# Nanobody substitutions against a HicB-like antitoxin

The target is a Rhodospirillales protein containing a HicB-like antitoxin domain from a toxin-antitoxin system, and the sequence used may represent only one domain. The site spans β-strands, an adjoining helical surface and nearby loops. The binder is a 126-residue nanobody (VHH).

Target sequence: MNASAYPVIVRPLPPEQGVGYVAEVPDLPGCTAGGATPADASTAALDAIAAWIENARRTGEPVPPPSERLREVTQ

Starting nanobody sequence: QVQLQESGGGLVMTGGSLRLSCAVSGRTYSVQGVAWFRQAPGKEREFVSGMQTLLPSTYSADSVKDRFTISRDKTKNTVYLQMNSLKPEDTAVYYCAARVFFSPDIPRSEEEYNYWGQGTQVTVSS

Structure prediction before any mutation:
Amino acid sequence: MNASAYPVIVRPLPPEQGVGYVAEVPDLPGCTAGGATPADASTAALDAIAAWIENARRTGEPVPPPSERLREVTQ
Amino acid sequence: QVQLQESGGGLVMTGGSLRLSCAVSGRTYSVQGVAWFRQAPGKEREFVSGMQTLLPSTYSADSVKDRFTISRDKTKNTVYLQMNSLKPEDTAVYYCAARVFFSPDIPRSEEEYNYWGQGTQVTVSS
């Protein structure tokens, strides 16, 4: 499973939390990573995805497939 | 993979100080937070102090909050625990732990931490 195949949504942190960005991975519940810039958050998300998948394999949980392919199919 | 190696433990008299180091290597960009836990003989491992890499906040357990300070040196990928006014009840093996998922709060339960060091012994004598 290729970590870069998962769609990632990068958003600024809510103002009450501070300055920075959070990358969320909608297909993988709880898979989030932060960074000082959007690029930093995106890069950290790749490692978070890899860790999420490794943990799911170790615990026997299914790995949800990436949704990114749906846009390519609907052209 | 993230690897963690603790150092700086040892024997110290009551009232003394030690600084523990946690060297972080491997995929260091993936680390979203680091915490110190400790385990005294016959007890469960407990949270001591934690920080996150993105936000400046820290959190320490009530029993140590006035005496222990967590900090990080980004240039060395090292997290420190400064322990002052040590007491015999601080005697334990101290572990550093890293999490790779972001949280706006500092998690205090072991299950939130993905990678662990092997521990360093701190012994506080009377």
């Amino acid at each position: 499973m290729n970590a870069s195949a998962y769609p990632v949504i990068v958003r600024p942190l809510p103002p009450e939390q501070g300055v920075g960005y959070v990358a969320e991975v909608p297909d993988l519940p709880g898979c989030t990573a932060g960074g000082a810039t959007p690029a930093d958050a995106s890069t950290a998300a790749l490692d978070a995805i890899a860790a999420w998948i490794e943990n799911a394999r170790r615990t026997g949980e299914p790995v949800p497939p990436p949704s990114e392919r749906l846009r390519e199919v609907t052209q | 993979q993230v690897q963690l190696q603790e150092s700086g433990g040892g024997l110290v008299m009551t009232g003394g100080s030690l600084r523990l180091s946690c060297a972080v290597s491997g995929r260091t960009y993936s680390v979203q937070g680091v915490a110190w836990f400790r385990q005294a003989p016959g007890k469960e491992r407990e949270f001591v102090s934690g920080m996150q890499t993105l936000l400046p906040s820290t959190y320490s357990a009530d029993s140590v909050k006035d005496r222990f300070t967590i900090s990080r040196d980004k240039t060395k990928n090292t997290v420190y625990l400064q322990m002052n006014s040590l007491k015999p009840e601080d005697t334990a093996v101290y572990y550093c732990a890293a999490r790779v998922f972001f949280s706006p709060d500092i998690p205090r339960s072991e299950e939130e931490y993905n990678y662990w060091g092997q521990g360093t012994q701190v012994t506080v004598s009377s």

All structures and binding effects here are model predictions, and experiments might show otherwise. Numbering is sequential along each chain and follows no antibody scheme.

In the starting complex, the binder's CDR1 meets target Asp47 through Arg27 and Ser30, while its Gln32 hydrogen-bonds to the backbone of target Gly34. Leu54 in CDR2 lies over target Gly34 and Gly35. In CDR3, Phe101 rests against target Cys31, Ala48, Ala51 and Trp52, Phe102 lies along the strand at target Thr32, and Pro104 touches target Gln17.

Each mutant is made from, and compared with, the best design so far, called the incumbent.

## S30V

S30V, in CDR1, is strongly disfavored by the calculation. The binder's Ser30 sits against target Asp47, whereas the valine mutant yields no reliable pose. A branched, nonpolar side chain is plausibly a poor neighbor for that carboxylate. The starting design remains the incumbent.

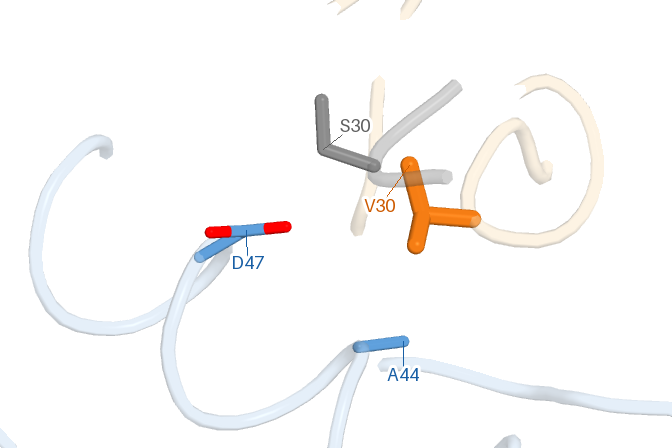
S30V beside target Ala44 and Asp47, with the old side chain in gray, the new one in orange and target residues in blue. These views use one predicted model apiece and draw its polar contacts as dashes; the description keeps to bonds found in a majority of the models.

## P104L

The calculation favors P104L, in CDR3, and this mutant becomes the incumbent. Proline and leucine both lie against target Gln17, so the contacts do not explain the gain. Leucine may cover the glutamine's aliphatic portion better, or relieve the backbone constraint imposed by proline.

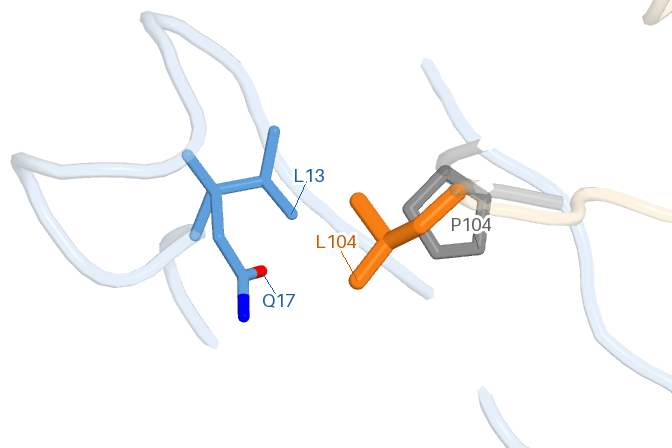
P104L near target Leu13 and Gln17.

## L54P/L55N/F102L

The combination L54P/L55N/F102L is strongly disfavored and is not kept. In the incumbent's CDR2, Leu54 covers target Gly34 and Gly35, and Leu55 touches target Gly18. In CDR3, Phe102 contacts target Leu13, Val22 and Thr32 through Gly34. The mutant cannot be placed with confidence. Reduced hydrophobic cover or a proline-distorted loop could be responsible, but this mutant does not separate the causes.

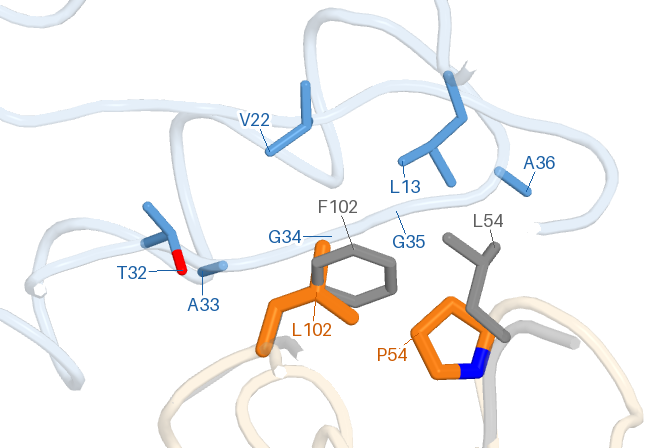
L54P and F102L with target Leu13, Val22 and Thr32 through Ala36.

## V100I/F101L/L104K

V100I/F101L/L104K, all in CDR3, is disfavored by the calculation, and the incumbent stands. Ile100 reaches target Asp47 and Ala51, where valine only grazed the surface. However, Leu101 keeps target Cys31 and Ala48 while giving up Ala51 and Trp52, and Lys104 scarcely meets target Gln17. Elsewhere, binder Leu54 gains target Leu13 and binder Phe102 loses target Val22. The lost nonpolar packing may outweigh the gains, although no substitution can be singled out.

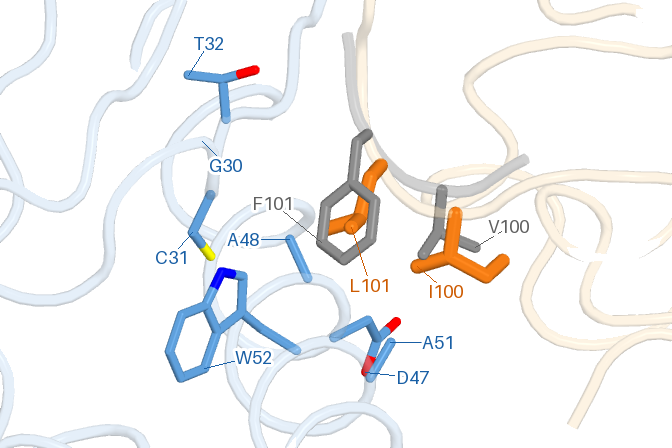
V100I and F101L with target Cys31, Asp47, Ala48, Ala51 and Trp52.

## F102L

On its own, F102L is disfavored and is discarded. Leucine preserves the backbone hydrogen bonding to target Thr32 and still meets Val22, Thr32 and Ala33, but it lacks the ring's contacts with Leu13 and Gly34. Binder Leu54 picks up target Leu13, apparently without compensating. The broad aromatic ring seems to cover this strand surface better.

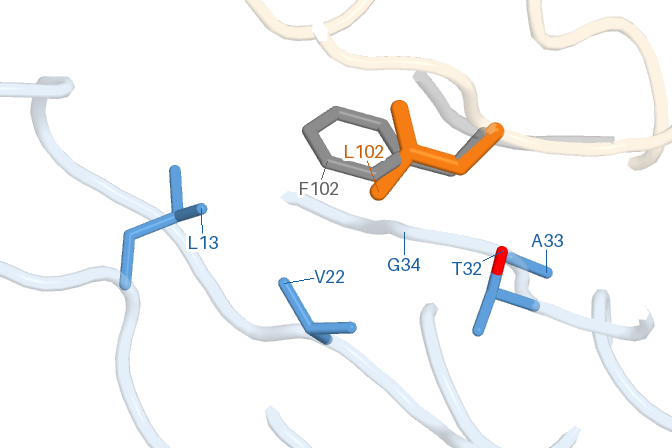
F102L with target Leu13, Val22, Thr32, Ala33 and Gly34.

## S30T

Chemically conservative as it is, S30T is strongly disfavored by the calculation and is not retained. Threonine keeps a hydroxyl and, like serine, lies against target Asp47, so the contacts leave the penalty unexplained. The added methyl group may crowd a tight spot or misorient the hydroxyl.

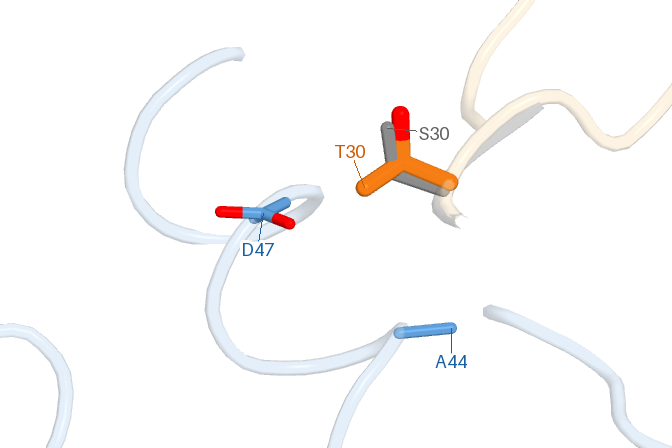
S30T beside target Ala44 and Asp47.

## F101I

F101I is favored by the calculation and joins P104L in the incumbent. Isoleucine keeps contact with target Ala48 and Trp52 while relinquishing Cys31 and Ala51. The gain therefore does not come from touching more residues, and a compact, β-branched side chain may simply seat better against the helix. In the new incumbent, binder Ser30 also hydrogen-bonds to target Asp47.

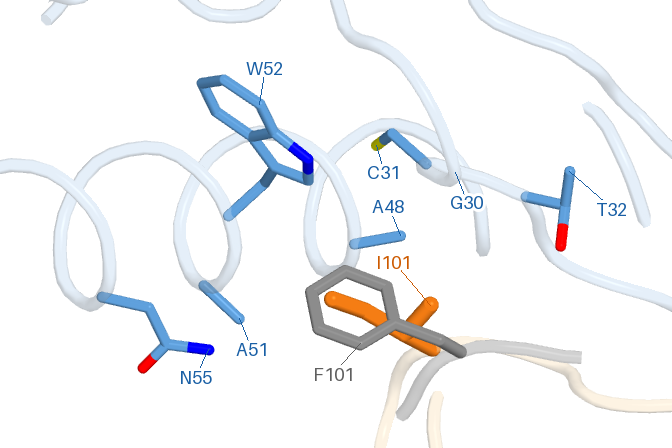
F101I with target Cys31, Ala48, Ala51 and Trp52.

## S30N

The calculation strongly disfavors S30N, leaving the incumbent in place. Serine both touches and hydrogen-bonds to target Asp47, but no dependable complex emerges with asparagine. Its amide can also donate hydrogen bonds, which suggests that size and geometry matter here as well as polarity.

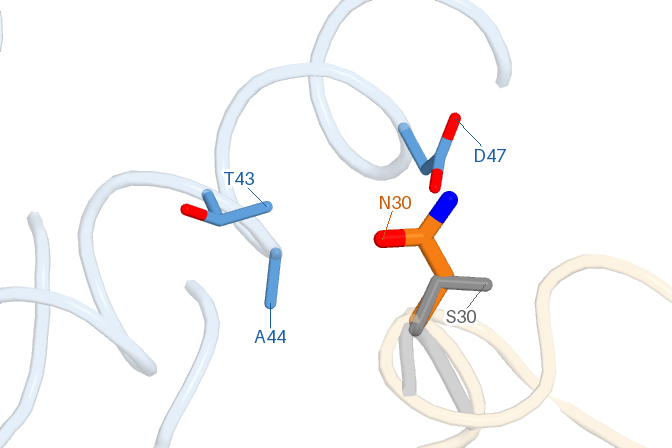
S30N laid onto the incumbent's pose, near target Thr43, Ala44 and Asp47.

## S30W

S30W is also strongly disfavored and is set aside. The small hydroxyl donor at target Asp47 gives way to a bulky indole, and the binder's position becomes uncertain. There is probably too little room for it between CDR1 and the target helix.

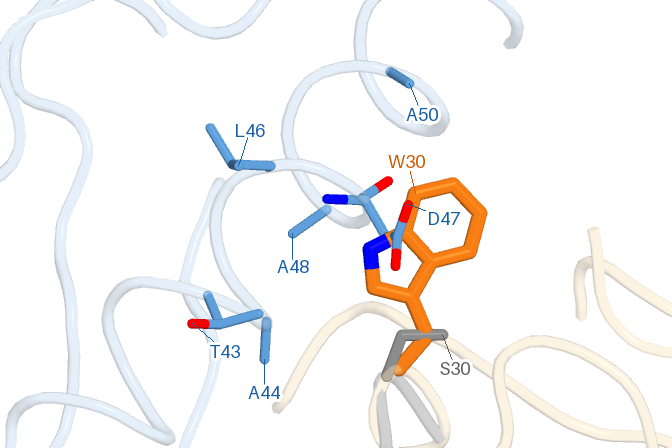
S30W laid onto the incumbent's pose, near target Thr43, Ala44, Asp47 and Ala50.

## Y29H

Y29H, in CDR1, is essentially neutral in the calculation, so the incumbent keeps tyrosine. Histidine rests against target Thr43 as tyrosine does. Either the smaller ring serves equally well or this contact contributes little.

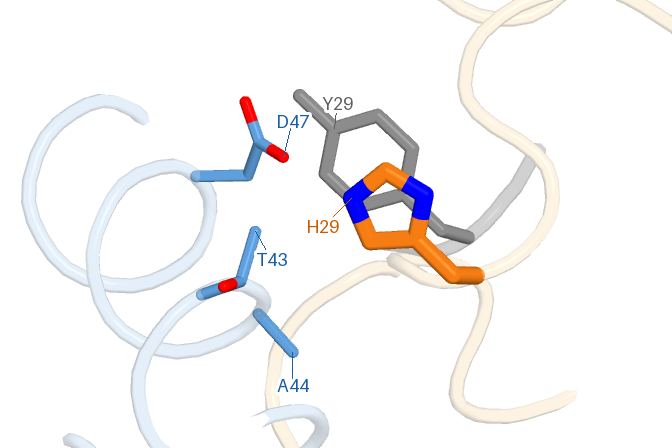
Y29H with target Thr43, Ala44 and Asp47.

## R27E

The charge reversal R27E, in CDR1, is strongly disfavored and is dropped. The binder's Arg27 forms a salt bridge with target Asp47, and the glutamate mutant has no well-defined pose. The likely cause is that an attractive ion pair is replaced by neighboring negative charges.

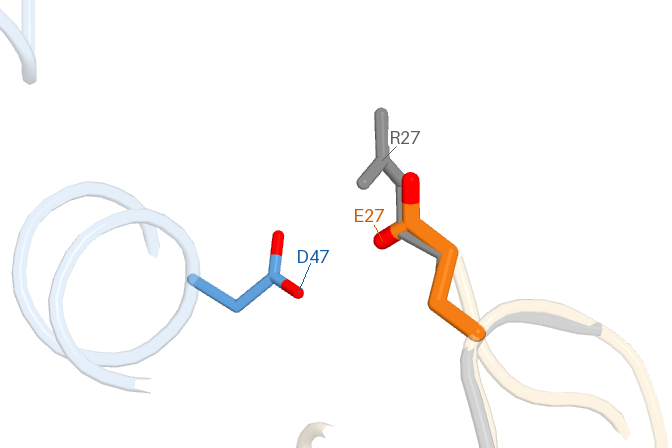
R27E laid onto the incumbent's pose, with target Asp47.

## Y29A

The calculation neither favors nor disfavors Y29A, and the incumbent is unchanged. Alanine loses target Thr43 and only brushes Ala44, while binder Arg27 adds packing against target Asp47. Together with Y29H, this suggests that the ring at binder position 29 is dispensable.

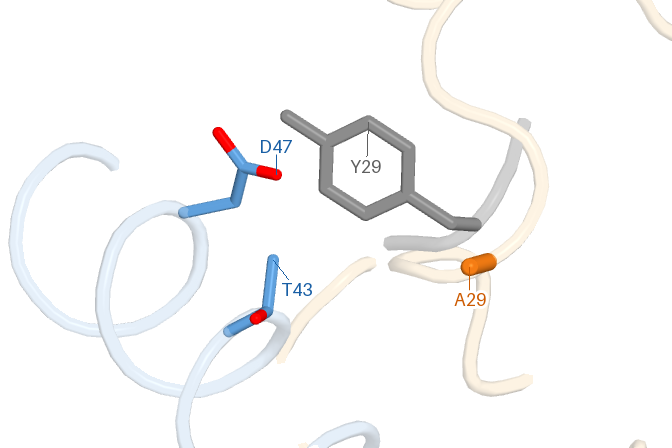
Y29A with target Thr43 and Asp47.

## R27D

R27D is strongly disfavored by the calculation, and arginine stays. The salt bridge partner of target Asp47 is again removed, and no trustworthy pose results. That both acids fare so poorly points to charge as the problem, although without a neutral replacement, repulsion cannot be distinguished from loss of the bridge.

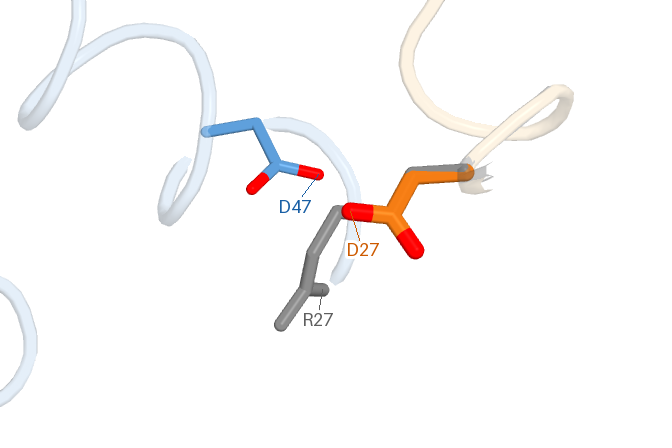
R27D laid onto the incumbent's pose, with target Asp47.

## S30V in the F101I/P104L background

Repeated on the current incumbent, S30V is again strongly disfavored and is not kept. Valine cannot supply serine's hydrogen bond to target Asp47, and the complex is once more unresolved. The CDR3 substitutions evidently do not make this CDR1 position more tolerant.

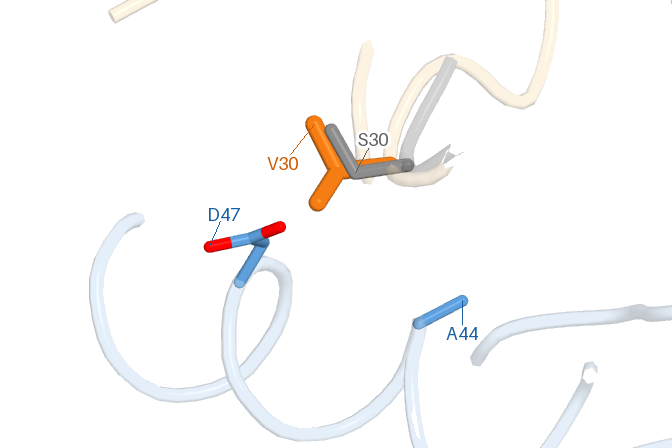
S30V laid onto the incumbent's pose, beside target Ala44 and Asp47.

## L54Y/I101L/L104P

The calculation strongly disfavors L54Y/I101L/L104P, and the incumbent is retained. The binder shifts on the target. Tyr54 touches only target Gly35, where leucine also reached Leu13 and Gly34. Leu101 loses target Trp52 and makes only glancing contact with Cys31, Thr32 and Ala48, while Pro104 hardly reaches target Gln17. Binder Phe102 picks up target Leu13 and Gly34, apparently to little benefit. Packing loosens at every substituted position, so the penalty cannot be assigned to one.

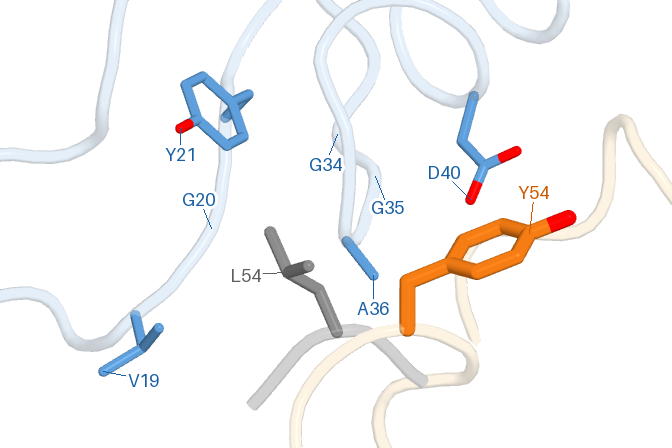
L54Y with target Val19, Tyr21, Gly34, Gly35 and Ala36.

## Q32L

Q32L, in CDR1, is strongly disfavored and goes no further. The binder's Gln32 lies against target Ala33 and Gly34 and hydrogen-bonds to the Gly34 backbone. With leucine, no convincing pose is found. A hydrocarbon side chain cannot satisfy an exposed backbone polar group, which probably accounts for the result.

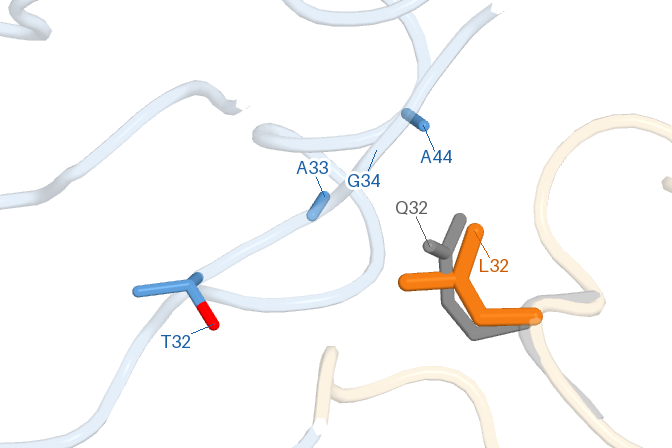
Q32L laid onto the incumbent's pose, with target Thr32, Ala33, Gly34 and Ala44.

## S30K/L104R/N114S

S30K/L104R/N114S is strongly disfavored by the calculation and is not adopted. The binder takes a different pose, in which its Lys30 is away from target Asp47 and just touches target Gly30. Arg104 forms a salt bridge with target Asp47 in place of leucine's contact with Gln17. In CDR3, Ser114 makes no persistent contact, whereas asparagine grazed target Ala51 and Asn55. The new ion pair does not appear to compensate for the rearrangement. Losing Ser30 is a plausible cause, given the other mutants there, but it is not isolated.

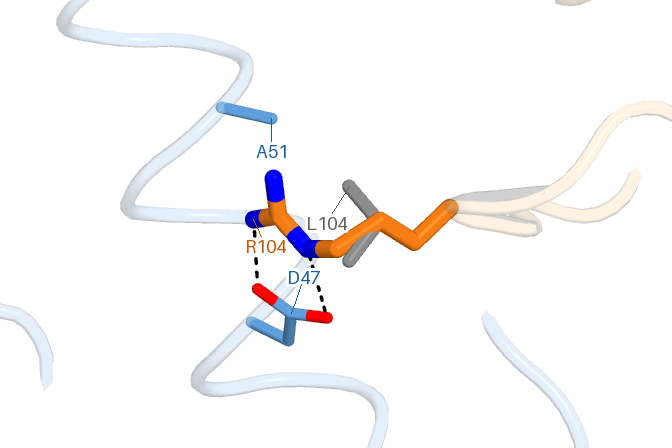
L104R with target Asp47 and Ala51, with the incumbent laid onto the mutant's pose.

## S30G

The calculation strongly disfavors S30G, so serine is retained. Glycine loses the hydrogen bond to target Asp47 and only skims Ala44 and Asp47. Because glycine adds no bulk, crowding cannot explain every result at this position. The site appears to need both serine's small size and its well-placed hydroxyl.

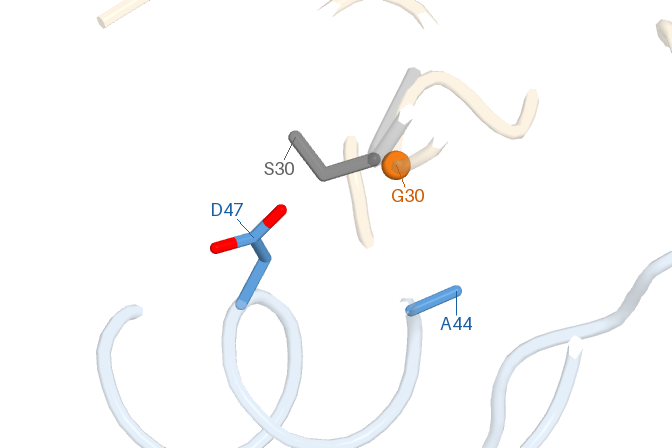
S30G beside target Ala44 and Asp47.

## Y29T/G33A/L55I

Y29T/G33A/L55I is favored by the calculation and becomes the incumbent. In CDR2, Ile55 settles against target Leu13 and Gln17, which leucine touched only lightly. In CDR1, Thr29 gives up target Thr43 for marginal contact with Gly34 and Ala44, and binder position 33 has no sustained target contact as either glycine or alanine.

Elsewhere, binder Ser30 gains target Ala44 and binder Val100 gains target Asp47. Binder Phe102 loses target Val22 and some hydrogen bonding to Thr32, although the bond between their backbones persists. Closer packing by Ile55 is a plausible contributor, but no mutant separates it from the other two substitutions.

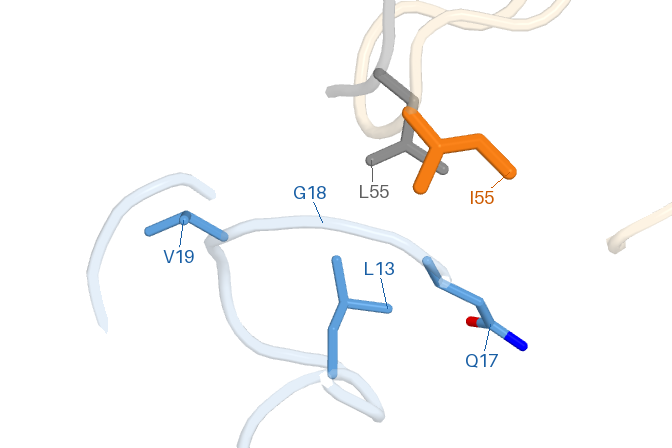
L55I with target Leu13, Gln17, Gly18 and Val19.

## The resulting design

The best design overall carries Y29T/G33A/L55I/F101I/P104L. The calculation strongly favors it over the starting nanobody and models its interface with confidence.

Final nanobody sequence: QVQLQESGGGLVMTGGSLRLSCAVSGRTTSVQAVAWFRQAPGKEREFVSGMQTLIPSTYSADSVKDRFTISRDKTKNTVYLQMNSLKPEDTAVYYCAARVIFSLDIPRSEEEYNYWGQGTQVTVSS

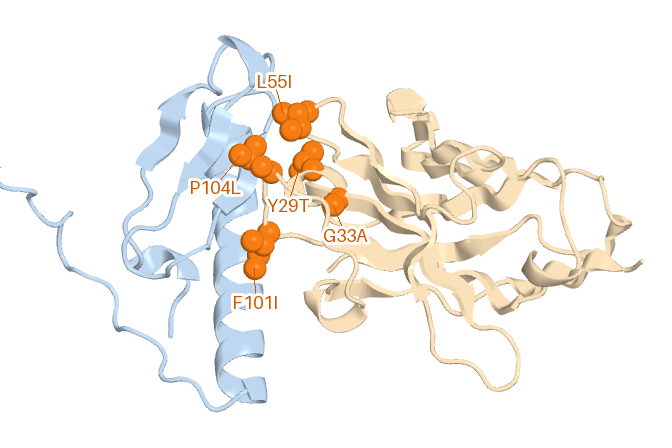
The whole final complex, with the target in pale blue, the binder in pale orange and side chains that differ from the start as orange spheres.

## What the predictions favor at this site

The predictions favor precise polar contacts from CDR1. Target Asp47 is best met by a positively charged arginine at binder position 27 and a small, hydrogen-bonding serine at position 30. The backbone of target Gly34 calls for a polar partner, supplied by binder Gln32. Binder position 29, by contrast, tolerates smaller side chains.

Around these contacts, the predictions favor hydrophobic residues of particular shapes. Isoleucine at binder position 101 suits the helical patch of target Ala48, Ala51 and Trp52. Phenylalanine at 102 covers target Thr32 and Ala33 while its backbone pairs with the strand. Leucine at 104 is preferred to proline near target Gln17. Binder Leu54 and Ile55 cover the region around target Leu13, Gln17, Gly34 and Gly35, although those positions were varied only in combinations.

The predictions argue against acids at binder position 27, leucine at 32 or 102, and every replacement tried for Ser30, even threonine. Leucine at 101 and basic residues at 104 also warrant caution, with the caveat that they appear only alongside other substitutions in disfavored mutants.